# Reading a nanobody–thioredoxin interface, one replacement at a time

The target is an archaeal thioredoxin: MSLELIDFSATWCGPCRMQKPIIEELKTKYAKVNFRIVDIDESPDMARTYNIHAVPTLVVLKDGKEVSRFVGVSSKEKLETEIGKYL

The starting binder is a 126-residue nanobody: EVQLVESGGGVVQPGGSLRLSCAASGFTLSDYAMYWYRQAAGIERELIASILRSGSTYYVDSVKGRFTISRDNSENTMYLQMNSLRAEDTGLYYCARPKHRGMILSAGNAGGLQYWGQGTLVTVSS

Computed backbone of the complex, before any changes:
């Protein structure tokens, strides 16, 4: 039973720089959740698997299955509400 | 010079179909992620469909199953086949390209899509 949040990002993406500190803060708060930041240029196979057409895109996985996604910068509170559904 | 020119808009009855074209010049269309947007009166442009360099497609929920994005690399043209048109599909339709090869849309950043066409008007009315 696992919960993962993947932040799909890119170095040329201005909004992605706003998202990153939020993900880093959540990592320190929620040890049971696996937070990943994935650069779509470094990991094109992952971007393809999740059909990423815009960055940032945040994908929430429960037991390896996508249960929600958010396109664009998402607040800490929004993400906390979503991951809380599966904790 | 990078140019995008949309065509194929017109007046159609509800339930009808149109095929929009986005002719590209100054670059190879298949080297870029490409995006279709629409703008209804008084509303910001909204993303409706996209096609990545790989050929992978995306549609917003309101058009899934009715619209199909495609491209013809020999014509350097992207298409949007619009079926089962509704009154709420009325608007000005734009195609757009990011600044650099390999980029995709930076959501929440208007500078992420640098090249836009002039738009083609679609009116769905009885």
């Amino acid at each position: 039973m696992s919960l993962e949040l993947i932040d799909f990002s890119a170095t040329w993406c201005g909004p992605c720089r706003m998202q990153k500190p939020i993900i880093e803060e959540l990592k320190t708060k929620y040890a049971k959740v696996n937070f990943r930041i994935v650069d779509i240029d470094e990991s094109p196979d992952m971007a393809r698997t999740y059909n990423i057409h815009a960055v940032p895109t945040l994908v929430v996985l429960k037991d390896g299955k996508e249960v929600s996604r958010f396109v664009g910068v998402s607040s800490k509170e929004k993400l906390e509400t979503e991951i809380g559904k599966y904790l | 010079e990078v140019q995008l020119v949309e065509s194929g808009g017109g007046v159609v009855q509800p339930g009808g179909s149109l095929r929009l074209s986005c002719a590209a010049s100054g670059f190879t269309l298949s080297d870029y992620a490409m995006y279709w947007y629409r703008q209804a009166a008084g509303i910001e442009r909204e993303l409706i469909a996209s096609i990545l360099r790989s050929g992978s497609t995306y549609y917003v929920d309101s058009v899934k199953g009715r619209f199909t994005i495609s491209r013809d690399n020999s014509e350097n043209t992207m298409y949007l086949q619009m079926n089962s048109l509704r009154a709420e599909d009325t608007g000005l339709y734009y195609c757009a390209r990011p600044k650099h090869r390999g980029m995709i849309l930076s959501a929440g950043n208007a500078g992420g899509l640098q090249y836009w066409g002039q738009g083609t008007l679609v009116t769905v009315s009885s």

The site includes the target's W12, C13, G14 and P15, where a loop runs into a helix, and a second loop stretching from N51 to V55. In the starting design, the binder's Y35 and its CDR2 loop gather around target H53, while CDR3 lies along target A54 and V55 and reaches W12 and P15. Residues are numbered sequentially along each chain, without an antibody numbering scheme.

All structures and effects on binding described here are computed predictions, not measurements. Each variant makes one replacement in the binder and is compared with the baseline, the best design up to that point.

## 1. S50Y

Does S50Y, in CDR2, improve the binder's predicted affinity?

Result: No, predicted affinity drops sharply.

The binder's S50 forms a hydrogen bond with target H53. Tyrosine also carries a hydroxyl, but at the far end of a large ring, and this variant has no reliable bound arrangement. The ring probably cannot fit where serine does. The baseline keeps S50.

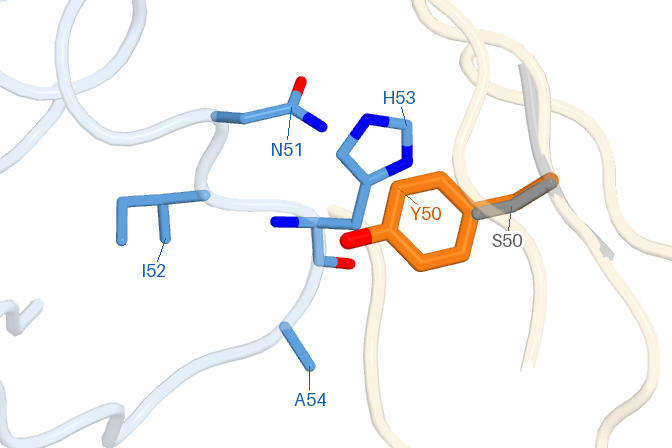
S50Y is laid onto the earlier design's pose, with the old side chain in gray, the new one in orange, and target N51, I52, H53 and A54 in blue. Dashes in these pictures mark polar contacts in a single prediction; the text counts only contacts that most of the models share.

## 2. S56T

Is S56T, also in CDR2, expected to make the binder stickier?

Result: No, it is predicted to be far less sticky.

The binder's S56 hydrogen-bonds to target N51 and H53. Threonine keeps the hydroxyl and adds only a methyl group, yet the binder's placement becomes uncertain. That branch may crowd its neighbors or turn the hydroxyl away from its partners. Serine stays.

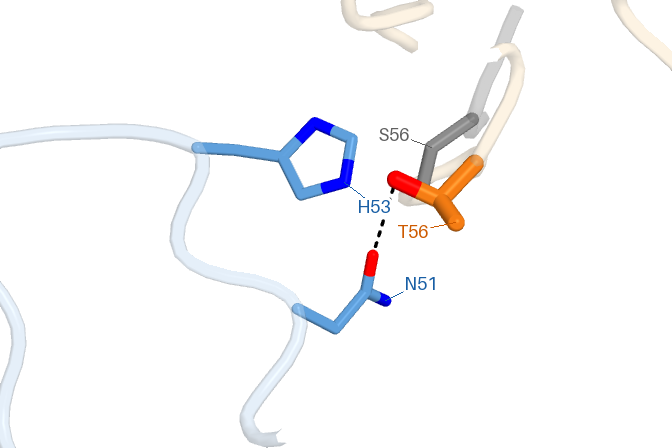
S56T is shown with target N51 and H53.

## 3. A107M

What's the likely effect of A107M, in CDR3?

Result: Likely no real change in predicted binding.

The binder's A107 makes a backbone-to-backbone hydrogen bond with target V55. Methionine preserves it and adds packing against target A54, V71 and G72, while binder N109 loses its contact with target P15. The gain and loss may offset each other, so the baseline remains the starting design.

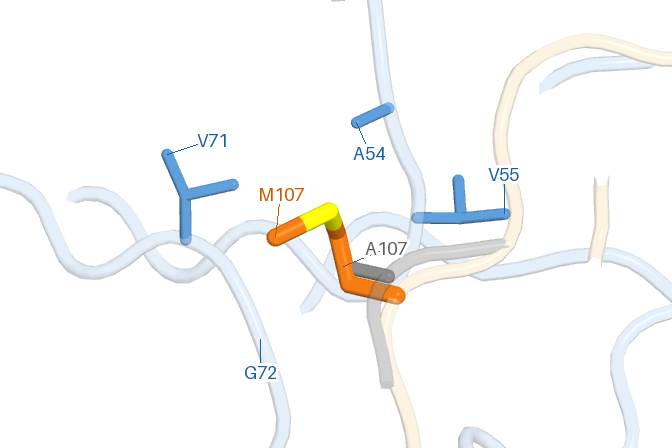
A107M is shown with target A54, V55, V71 and G72.

## 4. L105I

Does predicted affinity improve with L105I, in CDR3?

Result: No, predicted affinity falls a long way.

The binder's L105 rests against target A54, and its backbone hydrogen-bonds to that of target V55. With isoleucine, no convincing complex emerges. The two residues are the same size, but isoleucine branches right next to the backbone, which may disturb the loop shape that this bond needs. The replacement is dropped.

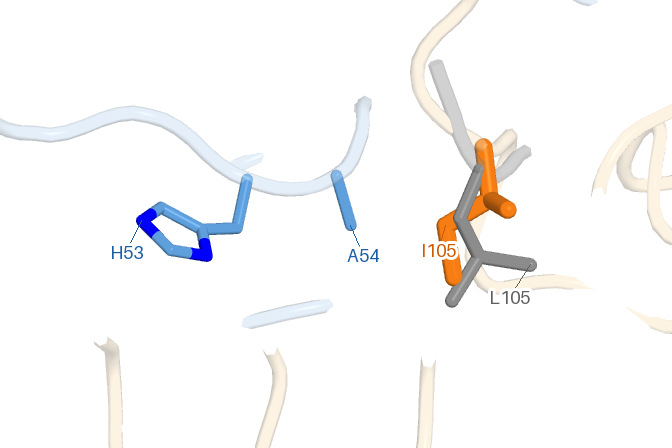
L105I is shown with target H53 and A54.

## 5. L52A

Does L52A, in CDR2, make the modelled binder stickier?

Result: No, it is expected to be much less sticky.

The binder's L52 lies against target H53. Alanine removes most of that nonpolar side chain, and the binder no longer settles into a dependable position. A lone methyl is probably too short to cover the histidine. Leucine is retained.

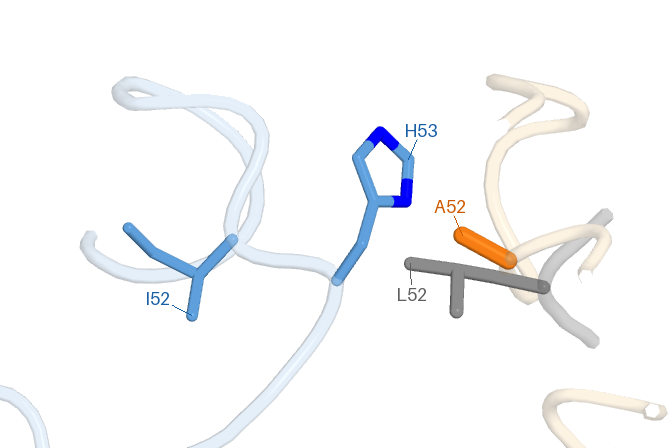
L52A is shown with target I52 and H53.

## 6. Q114A

What is Q114A, near the end of CDR3, likely to do?

Result: A gain in binding is predicted.

Neither glutamine nor alanine keeps a steady contact with the target here, so the contacts do not explain the gain. An indirect effect on how CDR3 sits is possible. Q114A is carried forward as the new baseline.

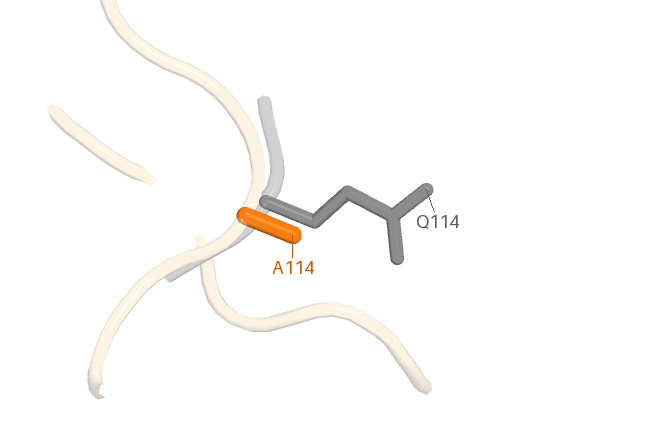
Q114A is shown with no target residue close enough to be drawn.

## 7. L52W

Does L52W raise the binder's predicted affinity?

Result: No, predicted affinity drops steeply.

Tryptophan replaces the CDR2 leucine that leans on target H53, and the variant cannot be placed on the target with confidence. Its rigid double ring may be too bulky. Since alanine also fares badly, the position seems to depend on a close fit in size and shape. The baseline is unchanged.

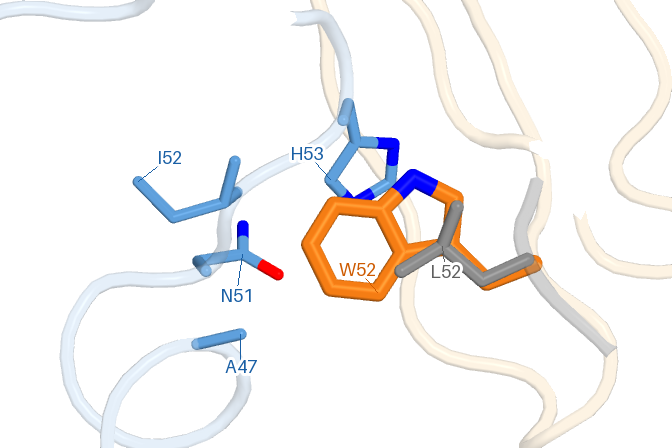
L52W is laid onto the earlier design's pose, with target A47, N51, I52 and H53.

## 8. S50L

Should we expect a stickier binder from S50L?

Result: No, the prediction is a far less sticky one.

Leucine's side chain cannot make the hydrogen bond that binder S50 offers target H53, and no trustworthy bound arrangement remains. Like tyrosine, it is also larger than serine, so both lost polarity and crowding could contribute. S50 stays.

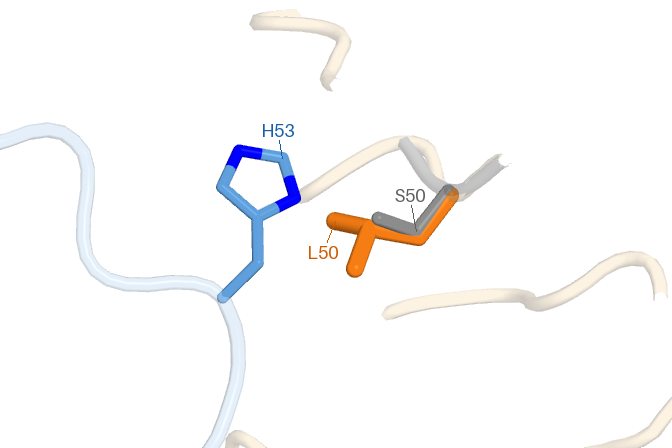
S50L is laid onto the earlier design's pose, with target H53.

## 9. L52D

What's the likely effect of L52D?

Result: Likely a large loss in predicted binding.

Aspartate puts a short, charged side chain where binder L52 covers target H53, and the docking becomes uncertain. A carboxylate can pair with histidine in other settings, but burying it means shedding tightly held water. Together with alanine and tryptophan, this suggests a need for a medium-sized nonpolar residue. Leucine remains.

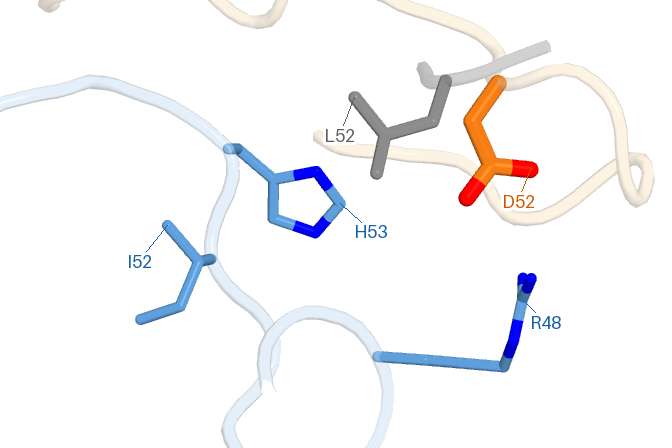
L52D is shown with target R48, I52 and H53.

## 10. N109D

Does N109D, in CDR3, improve computed affinity?

Result: Yes, computed affinity improves.

Although binder N109 touches target P15 in the starting design, it has no lasting target contact in the current baseline. Aspartate sits against P15, and binder S56 regains a hydrogen bond to target N51.

Target P15 lies at the beginning of a helix, where negative charge is often favorable. That may explain why aspartate outperforms the similarly shaped asparagine. N109D joins Q114A in the baseline.

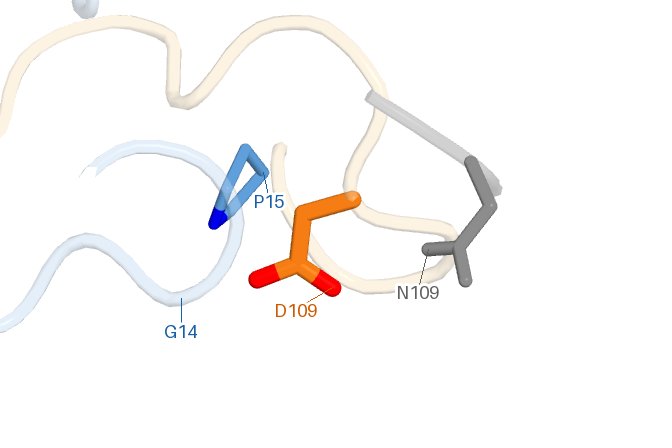
N109D is shown with target G14 and P15.

## 11. L105P

Is L105P predicted to make the binder stickier?

Result: Yes, it is predicted to be stickier.

Proline gives up leucine's contact with target A54 but keeps the backbone hydrogen bond to target V55. Its ring restricts the backbone and may hold CDR3 in a shape suited to that bond.

The rest of the interface shifts too. Binder Y35 now presses against target H53, and binder L52 and S56 against target N51. Binder S56 and T57 lose their hydrogen bonds to that asparagine, and binder I104 loses contact with target W12. L105P enters the baseline.

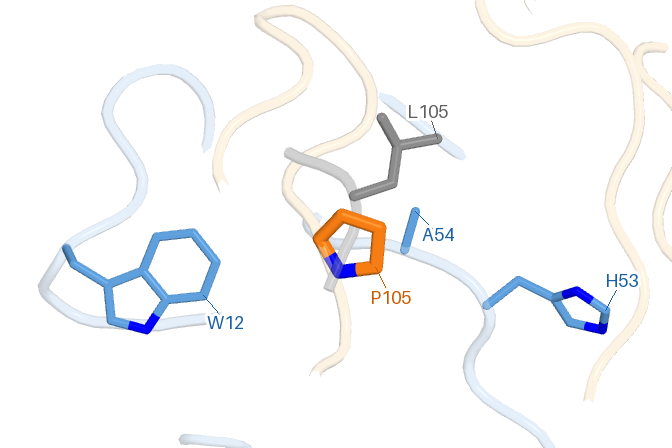
L105P is shown with target W12, H53 and A54.

## 12. P105A

What is likely to happen with P105A?

Result: A large loss in binding is expected.

Alanine retains the backbone bond with target V55, while target H53 loses packing from binder Y35 and gains it from binder I104. The bond alone apparently does not account for proline's advantage. Alanine has neither proline's constraint nor leucine's bulk, which may leave the loop less well supported. Proline is kept.

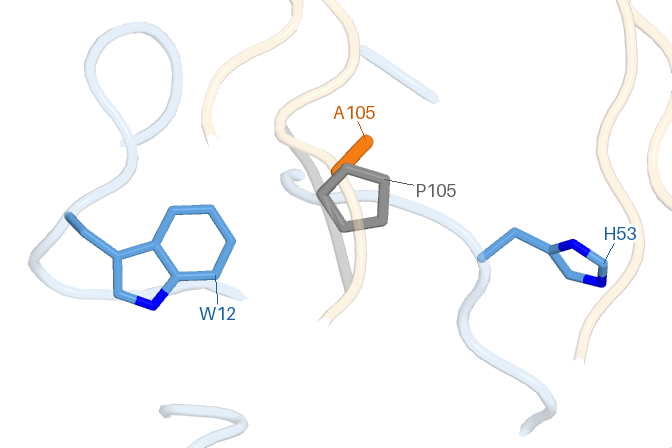
P105A is shown with target W12 and H53.

## 13. S106M

Does modelled affinity improve with S106M, in CDR3?

Result: No, modelled affinity drops greatly.

In the baseline, binder S106 nestles against target W12. Methionine keeps that contact and extends to target C13 and P15, but binder D109 loses its own contact with P15. The longer side chain may displace a more useful interaction than it supplies. Serine stays.

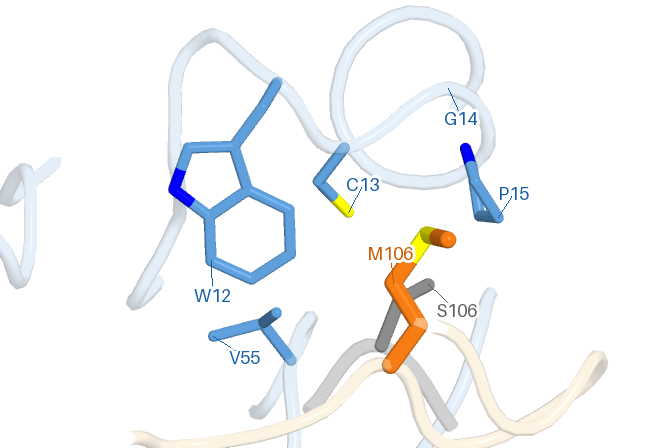
S106M is shown with target W12, C13, G14, P15 and V55.

## 14. S50G

Does S50G make the binder stickier in the prediction?

Result: No, it is predicted to be much less sticky.

Glycine removes the side chain that hydrogen-bonds to target H53, leaving no well-defined complex. Crowding cannot be the cause this time. With tyrosine and leucine also faring poorly, the simplest inference is that the position needs a hydroxyl at serine's short reach. The baseline keeps S50.

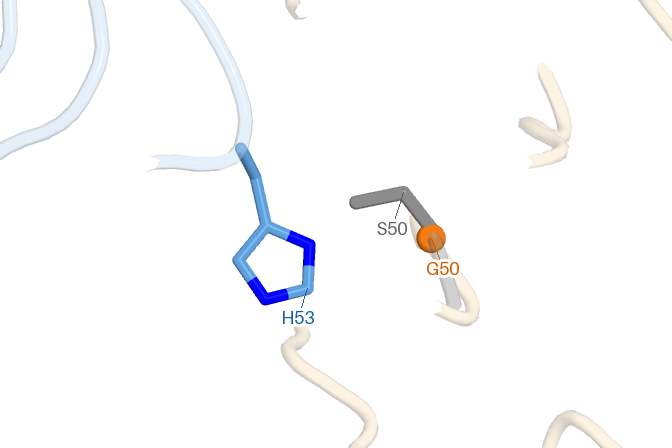
S50G is laid onto the earlier design's pose, with target H53.

## 15. G111M

What's the likely effect of G111M, in CDR3?

Result: Predicted binding stays about the same.

The binder's G111 only grazes target W12. Methionine makes fuller contact with that tryptophan, and binder P105 picks up a contact with target A54. The extra packing brings no clear benefit, perhaps because holding a flexible side chain still has its own cost. G111M is not carried forward.

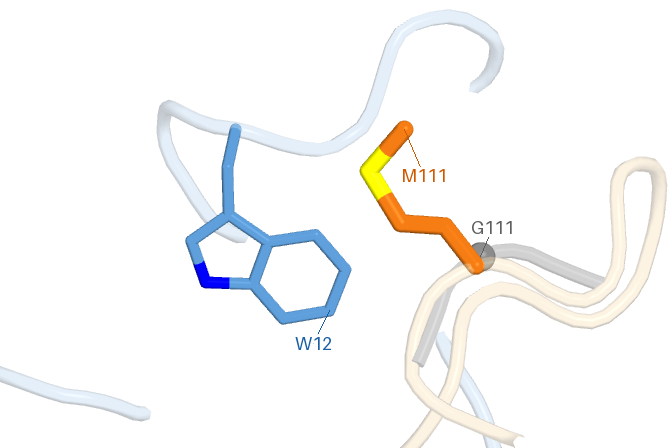
G111M is shown with target W12.

## 16. S106R

Does S106R improve the binder's expected affinity?

Result: No, expected affinity falls sharply.

Arginine trades serine's contact with target W12 for contacts with target C13 and P15. Binder P105 gains contact with target A54, but binder D109 again loses target P15. That loss is shared with S106M, suggesting that long side chains here compete with D109 for space, whether charged or not. S106 is retained.

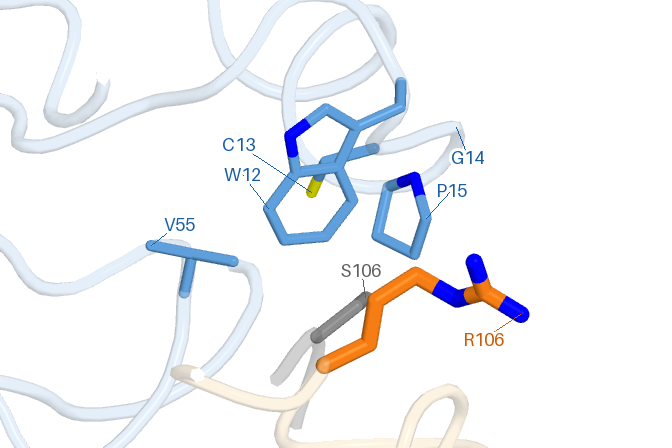
S106R is shown with target W12, C13, G14, P15 and V55.

## 17. D109W

Is the binder expected to be stickier with D109W?

Result: No, it is predicted to be far less sticky.

The binder's D109 rests on target P15, whereas tryptophan finds no stable target contact. Binder Y35 also stops packing against target H53. A large, neutral ring probably suits the start of this helix less well than a compact, charged group. The baseline stands.

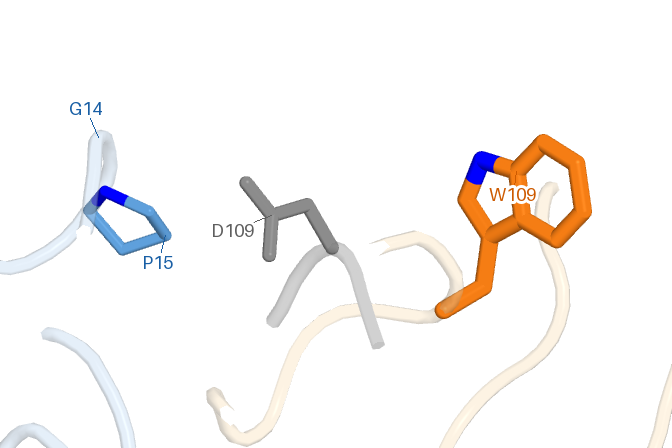
D109W is shown with target G14 and P15.

## The best design

The best design overall carries L105P, N109D and Q114A: EVQLVESGGGVVQPGGSLRLSCAASGFTLSDYAMYWYRQAAGIERELIASILRSGSTYYVDSVKGRFTISRDNSENTMYLQMNSLRAEDTGLYYCARPKHRGMIPSAGDAGGLAYWGQGTLVTVSS

Its predicted binding is far better than that of the starting design, and its interface is modelled with confidence.

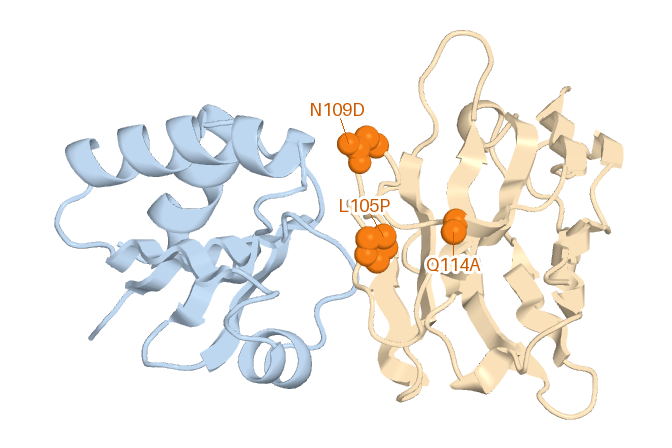
The whole final complex is shown with the target in pale blue, the binder in pale orange, and the side chains that differ from the start as orange spheres.

## What this target wants from a binder

The predictions favor a closely fitted cradle around target H53. Binder S50 and S56 hydrogen-bond to it, Y35 bonds to its backbone, and Y35, L52 and Y58 pack around it. Small hydroxyl-bearing serines at 50 and 56 and a medium-sized, nonpolar leucine at 52 do much better than every alternative tried.

In CDR3, binder P105 and A107 pair with the backbone of target V55, while binder I104, which is never varied, supplies nonpolar contact with target I40, I52 and A54. The predictions favor a rigid proline at 105, a small serine at 106 against target W12, and a compact, acidic aspartate at 109 against target P15. They also prefer alanine to glutamine at binder position 114, for reasons the contacts do not reveal.

On the binder, they argue against resizing positions 50 and 52, branching next to the backbone at 56 or 105, trading P105 for alanine, and placing large side chains at 106 or 109. Methionine is tolerated at 107 or 111 but adds no clear benefit. At this site, predicted binding appears to depend more on precise fit and loop shape than on extra contact.